# Shaping a Nanobody Interface on Archaeal MoaE

A tryptophan on a β-strand is the most distinctive residue of this site, offering a binder both a broad aromatic ring and a backbone available for hydrogen bonding. It belongs to the target, the archaeal molybdenum cofactor biosynthesis protein MoaE.

Target sequence: MKVRIDSGEIDIEGMVREINNERNGAIVTFLGTVRNENNGKKVKKIVYDAYLPMAVYEMERICDEAYHKFNLIDLSVHHRIGEFFPGDYVVFIAVSSAHRDEAFQACRFIIDGIKESVPIWKKEFYEDGSEWILPP

Starting nanobody: EVQLVESGGGLVQPGGSLRLSCVGSGRLSEYNFVGWYRQAPGQEPEFLARIFKKGRTVYADSVKGRFTISRDLAKSTVYLQMDYLKPEDTAVYYCNAILFSRPEEAWGQGTQVTVSS

Predicted structure:
Amino acid sequence: MKVRIDSGEIDIEGMVREINNERNGAIVTFLGTVRNENNGKKVKKIVYDAYLPMAVYEMERICDEAYHKFNLIDLSVHHRIGEFFPGDYVVFIAVSSAHRDEAFQACRFIIDGIKESVPIWKKEFYEDGSEWILPP
Amino acid sequence: EVQLVESGGGLVQPGGSLRLSCVGSGRLSEYNFVGWYRQAPGQEPEFLARIFKKGRTVYADSVKGRFTISRDLAKSTVYLQMDYLKPEDTAVYYCNAILFSRPEEAWGQGTQVTVSS
Repeated sequence: MKVRIDSGEIDIEGMVREINNERNGAIVTFLGTVRNENNGKKVKKIVYDAYLPMAVYEMERICDEAYHKFNLIDLSVHHRIGEFFPGDYVVFIAVSSAHRDEAFQACRFIIDGIKESVPIWKKEFYEDGSEWILPP
Repeated sequence: EVQLVESGGGLVQPGGSLRLSCVGSGRLSEYNFVGWYRQAPGQEPEFLARIFKKGRTVYADSVKGRFTISRDLAKSTVYLQMDYLKPEDTAVYYCNAILFSRPEEAWGQGTQVTVSS
């Protein structure tokens, strides 16, 4: 299991390859991207910031919980920090399990857990201002 | 601005107990977490315990089993119950918090705990 929070580009093929295993019956992935609008406003760019030691700690905990709860074989998570533009990739989750149901549930559990408890903040920039965005 | 105030420090004999309080100016639901740290003279600050927005707790190995973090949501207060205190627990104890909505961190001014025989 690997957790990464940094500014590096997401290596989708590499992350899937890392968790590929002949015991797998499923790999489920989530790719988060930057939208060009929110609440009727055009989004020009976003910034992700993080309280890094705690963000890594919390993300590892969520992933460890998912691993045990859903009997996963492996998983990998990469959340980016820095400045991004519409269409950019910002988070990638890959999980593997013997059967597909556990992988779907785990992938959802991880992304929901990240938004709920990991200290990563998103600032959206518009033509005439900016705002820190609360998770839904 | 987030403001935090610690209280409950003092002088205690080895084996004794103290309960520290951390009162915040806002609701506890506004914080991603509230934590306790300590710093003895000439030492690096040491993490002790943390309570998250949803109530989950984390402890440093050095205090696990002796210290308990808890909270009272109605009073916007986080507690650190310290049992079986030892002379090496002597330090200034600080609480801190980080906001859920934006990257703002607050620290209290600290409260002295002295454990002496």

All structures and binding effects described here are computed, and none is an experimental measurement. Numbering is sequential along each chain and follows no antibody scheme.

In the starting model, the binder's CDR3 runs alongside that tryptophan, Trp121, while CDR2 faces a target helix bearing Met54, Tyr57, Glu58 and Arg61. Each step mutates the current lead, the best design so far.

## 1. Lys54 to His, Val58 to Asn, Ile98 to Val

In CDR2, Lys54 forms a salt bridge with target Glu116 and Val58 rests against target Tyr57. In CDR3, Ile98 contacts target Tyr51 and Trp121. With all three mutated, predicted binding is stronger, and the variant becomes the current lead.

His54 still touches Glu116 without the salt bridge, Asn58 hydrogen-bonds to Tyr57, and Val98 keeps both aromatic partners. Binder Asn32 and Phe100 also reach target Pro119 and Glu116, respectively. The new hydrogen bond may contribute, but no mutation is tested alone.

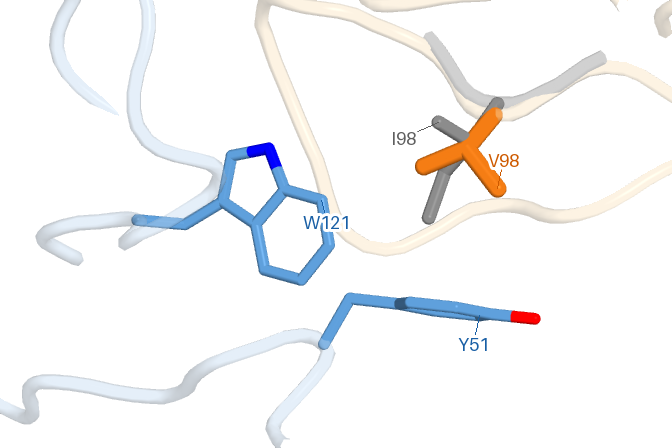
Ile98 to Val beside target Tyr51 and Trp121, with the old side chain gray, the new one orange and target residues blue. These views use one predicted model apiece and draw its polar contacts as dashes; a bond that most other predictions lack is treated as absent in the text.

## 2. Arg50 to Ser

Arg50 in CDR2 lies against target Met54. Serine here is expected to help, and it is carried forward.

Ser50 keeps that contact. Binder Phe47 now meets Met54 too, Phe33 reaches target Pro119, and Asn96 hydrogen-bonds to target Tyr51, although binder residues 100 to 102 give up some contacts. Removing a long, charged side chain probably lets the binder settle around the nonpolar methionine.

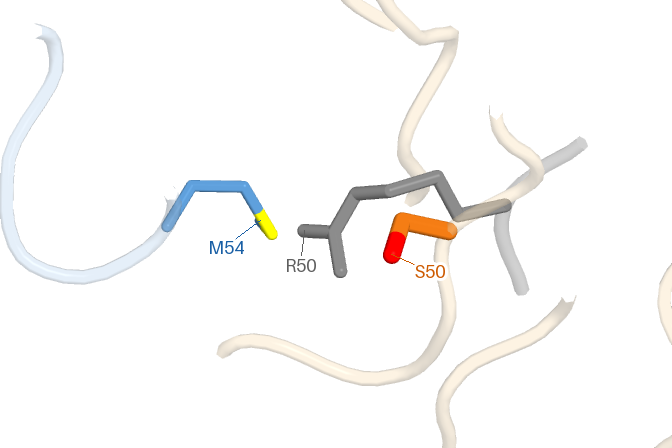
Arg50 to Ser beside target Met54.

## 3. Phe52 to Arg

Phe52 in CDR2 covers target Met54 and Glu58. With arginine, predicted affinity is far lower.

No reliable bound arrangement emerges. Arginine could in principle pair with Glu58, but this apparently cannot replace a nonpolar ring against Met54.

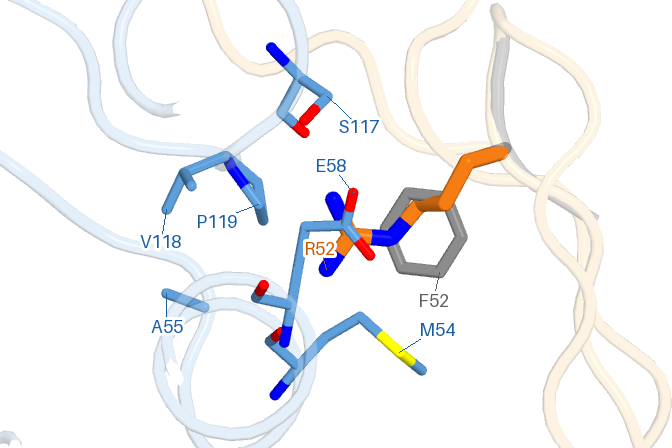
Phe52 to Arg, overlaid on the earlier pose near target Met54, Glu58 and Pro119.

## 4. His54 to Gly, Arg56 to Lys, Pro103 to Tyr

Binder His54 touches target Glu116, Arg56 pairs with target Glu58, and Pro103 in CDR3 nestles against target Trp121 and Trp132. Mutating them together is expected to hurt severely.

The binder cannot be placed with confidence. Lost CDR2 contacts or crowding at the tryptophans could each be responsible.

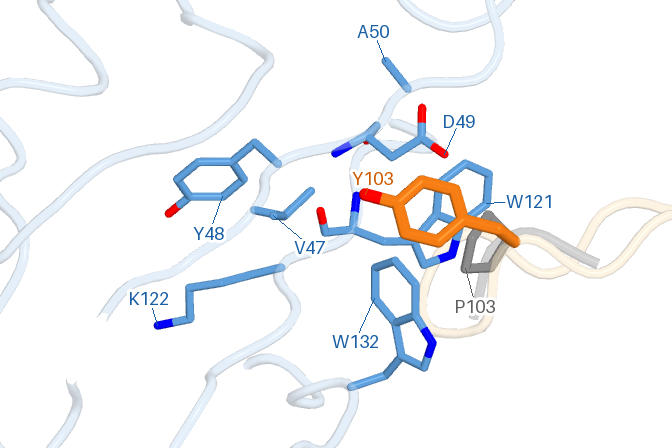
Pro103 to Tyr, overlaid on the earlier pose near target Asp49, Trp121 and Trp132.

## 5. Phe52 to Tyr

This mutation adds a hydroxyl to the binder ring that lies on target Met54 and Glu58. Predicted binding is much weaker.

The modelled complex is too uncertain to show contacts. Taken with step 3, the result suggests a snug site that accepts neither extra length nor a polar tip.

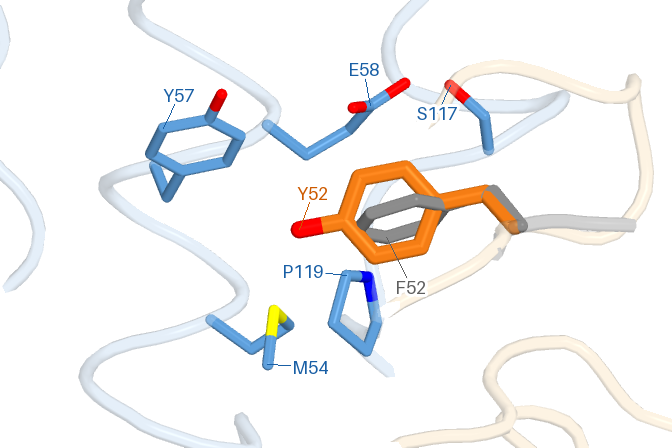
Phe52 to Tyr, overlaid on the earlier pose near target Met54, Tyr57 and Glu58.

## 6. Phe33 to Leu, Asn58 to Gly, Phe100 to Trp

Phe33 in CDR1 contacts target Tyr51, Met54 and Pro119, and Asn58 bonds to target Tyr57. Phe100 in CDR3 leans on target Leu134 and Pro135 while its backbone bonds to Trp121. When all three change, predicted affinity decreases sharply.

Leu33 keeps the same partners, but Gly58 loses the hydrogen bond, and Trp100 trades Leu134 for target Glu116. Binder Ser50 leaves Met54, while His54 gains a bond to the Glu116 backbone. A looser hold on the helix plausibly outweighs the new contacts.

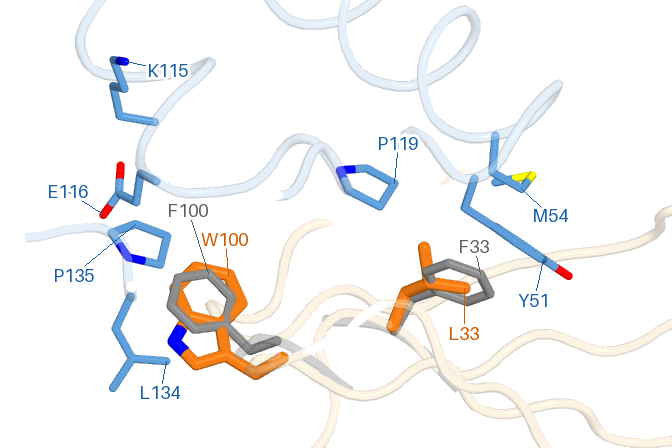
Phe100 to Trp and Phe33 to Leu among target Tyr51, Met54, Glu116, Leu134 and Pro135.

## 7. Phe33 to Ile, Phe52 to Asn, Val98 to Phe

Binder Phe33 and Phe52 share target Met54, while Val98 touches target Tyr51 and Trp121. The combined mutations leave predicted binding far weaker.

No dependable pose is found. Stripping both rings from Met54 is a likely cost, and Phe98 may be too large for its space.

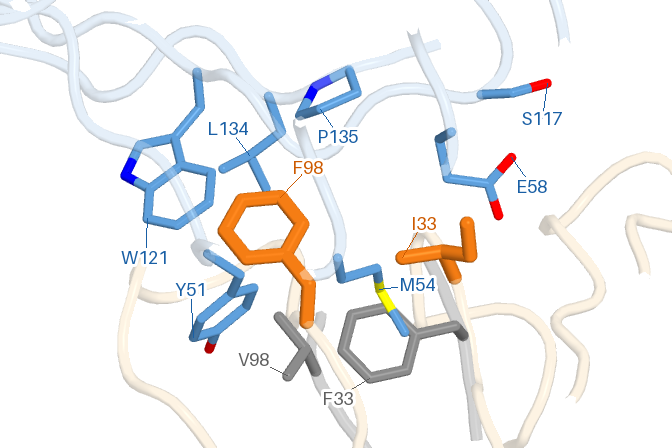
Val98 to Phe and Phe33 to Ile near target Tyr51, Met54 and Trp121.

## 8. Lys53 to Arg, Thr57 to Ala, Phe100 to Tyr

In CDR2, Lys53 has no lasting target contact and Thr57 only grazes target Tyr57 and Arg61. Binder Phe100 rests on target Leu134 and Pro135. Predicted affinity increases with these mutations, and all three enter the current lead.

Tyr100 preserves the packing and the backbone bond to Trp121, Arg53 remains unengaged, and Ala57 brushes Tyr57. Target Glu58 exchanges its salbridge with binder Arg56 for a hydrogen bond with His54. These contacts do not clearly explain the gain.

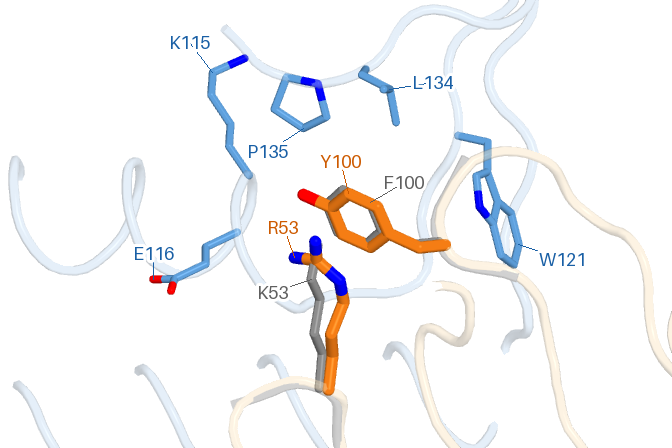
Phe100 to Tyr and Lys53 to Arg, shown with target Glu116, Trp121, Leu134 and Pro135.

## 9. Phe52 to Met, Asn58 to Leu, Pro103 to Trp

Binder Phe52 now spans target Met54, Tyr57 and Glu58, Asn58 bonds to Tyr57, and Pro103 meets both target tryptophans. Replacing the three is expected to hurt greatly.

The binding geometry is unresolved. All the replacements are hydrophobic, which suggests that nonpolar surface cannot substitute for shape and hydrogen bonding here.

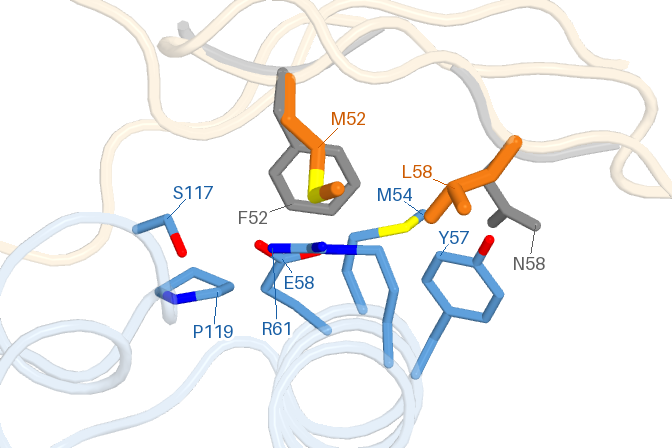
Phe52 to Met and Asn58 to Leu, overlaid on the earlier pose near target Met54, Tyr57 and Glu58.

## 10. Ser50 to Met, Arg102 to Ile, Pro103 to Leu

Binder Ser50 touches target Met54, Arg102 lies along target Trp132, and Pro103 contacts Trp121 and Trp132. For this variant, predicted affinity is much lower.

With no trustworthy pose, the cause is uncertain. Renewed bulk at position 50 and a reshaped CDR3 are both candidates.

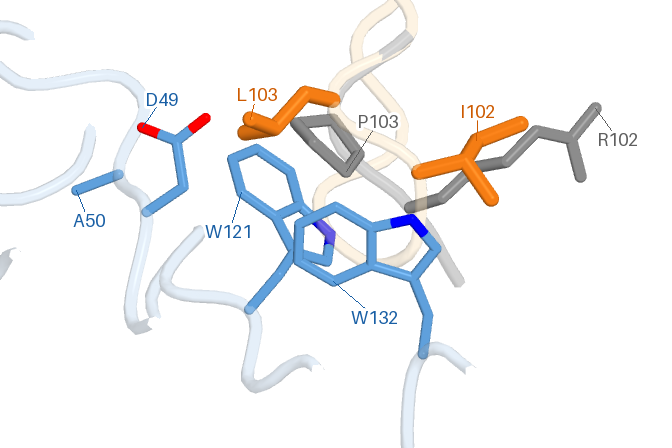
Pro103 to Leu and Arg102 to Ile, overlaid on the earlier pose near target Trp121 and Trp132.

## 11. Asn58 to Val, Arg102 to Lys, Pro103 to Lys

These mutations alter the binder's hydrogen-bond partner for target Tyr57 and the two CDR3 residues against target Trp132. Predicted binding is far weaker.

No convincing complex is modelled. Since the starting design docks with Val58, suspicion falls more on the lysines, especially the one replacing proline.

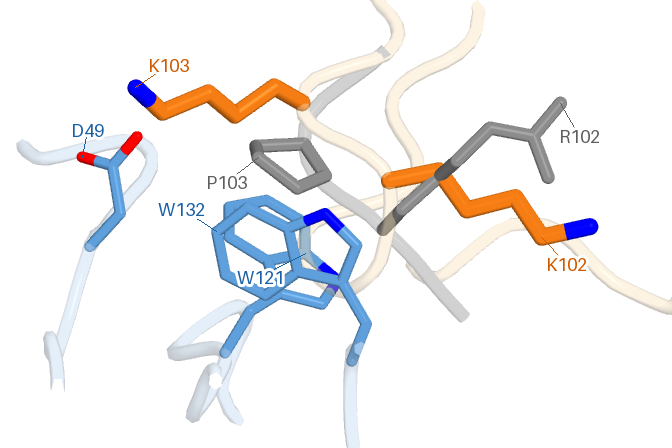
Pro103 to Lys and Arg102 to Lys, overlaid on the earlier pose near target Asp49, Trp121 and Trp132.

## 12. Glu30 to Asp

Glu30 in CDR1 makes no persistent contact with the target. Shortening it leaves predicted affinity essentially unchanged, and the current lead keeps glutamate.

Asp30 is likewise unengaged, so the target probably senses little difference.

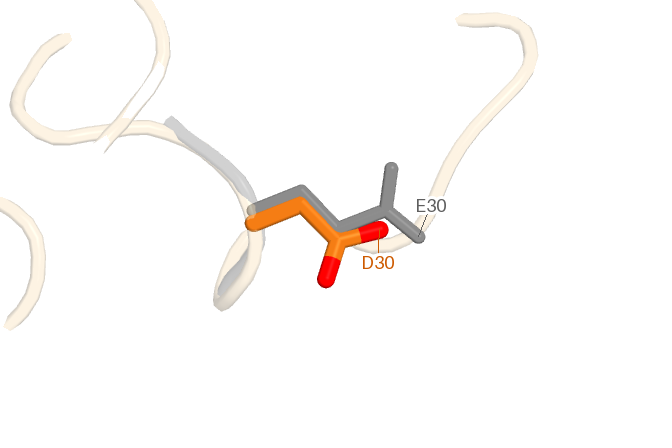
Glu30 to Asp, with no target residue near enough to draw.

## 13. Phe33 to Leu, Tyr100 to Phe, Pro103 to Lys

Binder Phe33 sits among target Tyr51, Met54 and Pro119, Tyr100 covers target Leu134 and Pro135, and Pro103 abuts the tryptophans. With the three mutations, predicted affinity decreases steeply.

The binder has no well-defined placement. Leu33 and Phe100 each appear in earlier docked models, making Lys103 the likeliest cause, though it is not isolated.

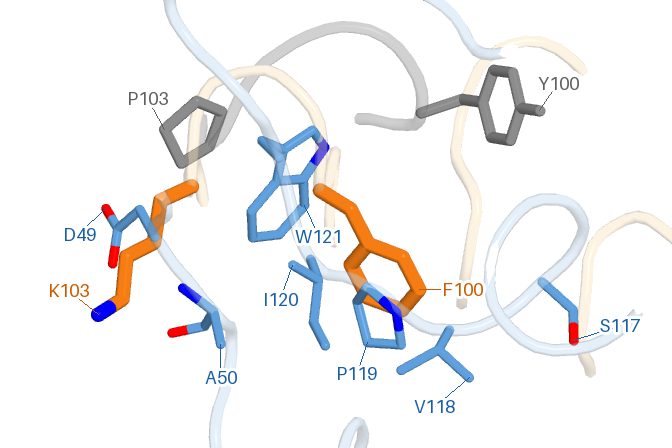
Tyr100 to Phe and Pro103 to Lys, overlaid on the earlier pose near target Asp49, Pro119 and Trp121.

## 14. Ser101 to Gly

Ser101 in CDR3 only skims target Trp121, Trp132 and Leu134. Glycine is expected to hurt, so serine stays.

Gly101 makes the same faint contacts. Binder Arg102 gains a backbone bond to Trp121, and target Glu58 switches from His54 back to Arg56. The contacts give no clear reason for the loss, but a more flexible loop may cost more to order on binding.

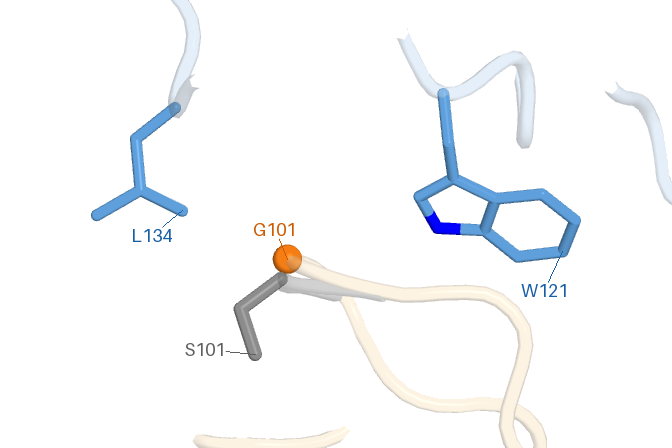
Ser101 to Gly near target Trp121 and Leu134.

## 15. Pro103 to Gly

Binder Pro103, seated against target Trp121 and Trp132, is here mutated alone. Predicted binding is much weaker.

No reliable pose remains. Proline probably supplies both a compact ring for the tryptophans and a constraint on the loop, and its loss may also account for the earlier variants that replace it.

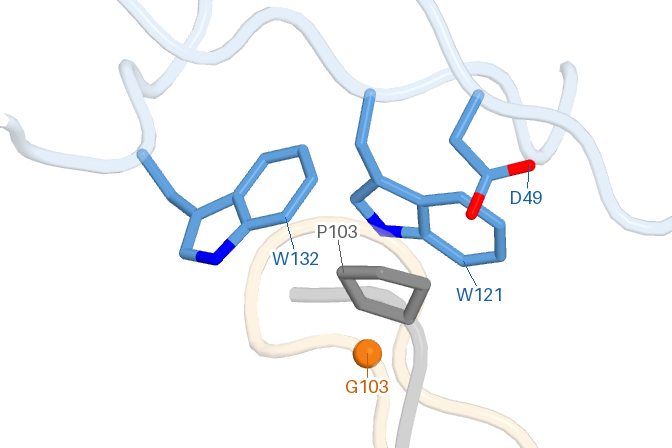
Pro103 to Gly, overlaid on the earlier pose near target Asp49, Trp121 and Trp132.

## The resulting design and what the target favors

The best design is the lead from step 8, carrying Ser50, Arg53, His54, Ala57, Asn58, Val98 and Tyr100. Its predicted binding is far stronger than that of the starting nanobody, and its interface is modelled with moderate confidence.

Final sequence: EVQLVESGGGLVQPGGSLRLSCVGSGRLSEYNFVGWYRQAPGQEPEFLASIFRHGRANYADSVKGRFTISRDLAKSTVYLQMDYLKPEDTAVYYCNAVLYSRPEEAWGQGTQVTVSS

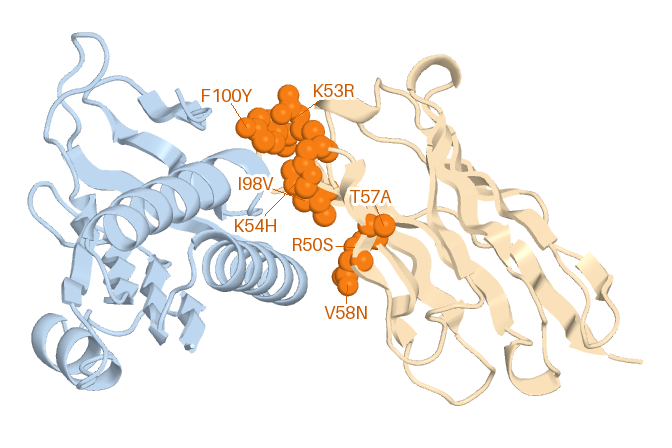
The final complex, with the target pale blue, the binder pale orange and side chains that differ from the start as orange spheres.

Around target Met54, the predictions favor phenylalanine at binder position 52 and a small residue such as serine at 50, supported by the rings of Phe33 and Phe47. Nearby, binder His54 and Asn58 hydrogen-bond to target Glu58 and Tyr57, although their separate contributions are untested.

Along target Trp121, the favored CDR3 makes backbone hydrogen bonds from positions 99 and 100 and keeps proline at 103. It places a compact aliphatic residue at 98 and tyrosine or phenylalanine at 100, while Asn96 and Glu105 hydrogen-bond to target Tyr51.

The predictions argue against arginine at 50, a charged or polar-tipped side chain at 52, glycine at 101 and the loss of proline at 103. Above all, they favor keeping Phe52 and Pro103, since every variant lacking either has far lower predicted affinity.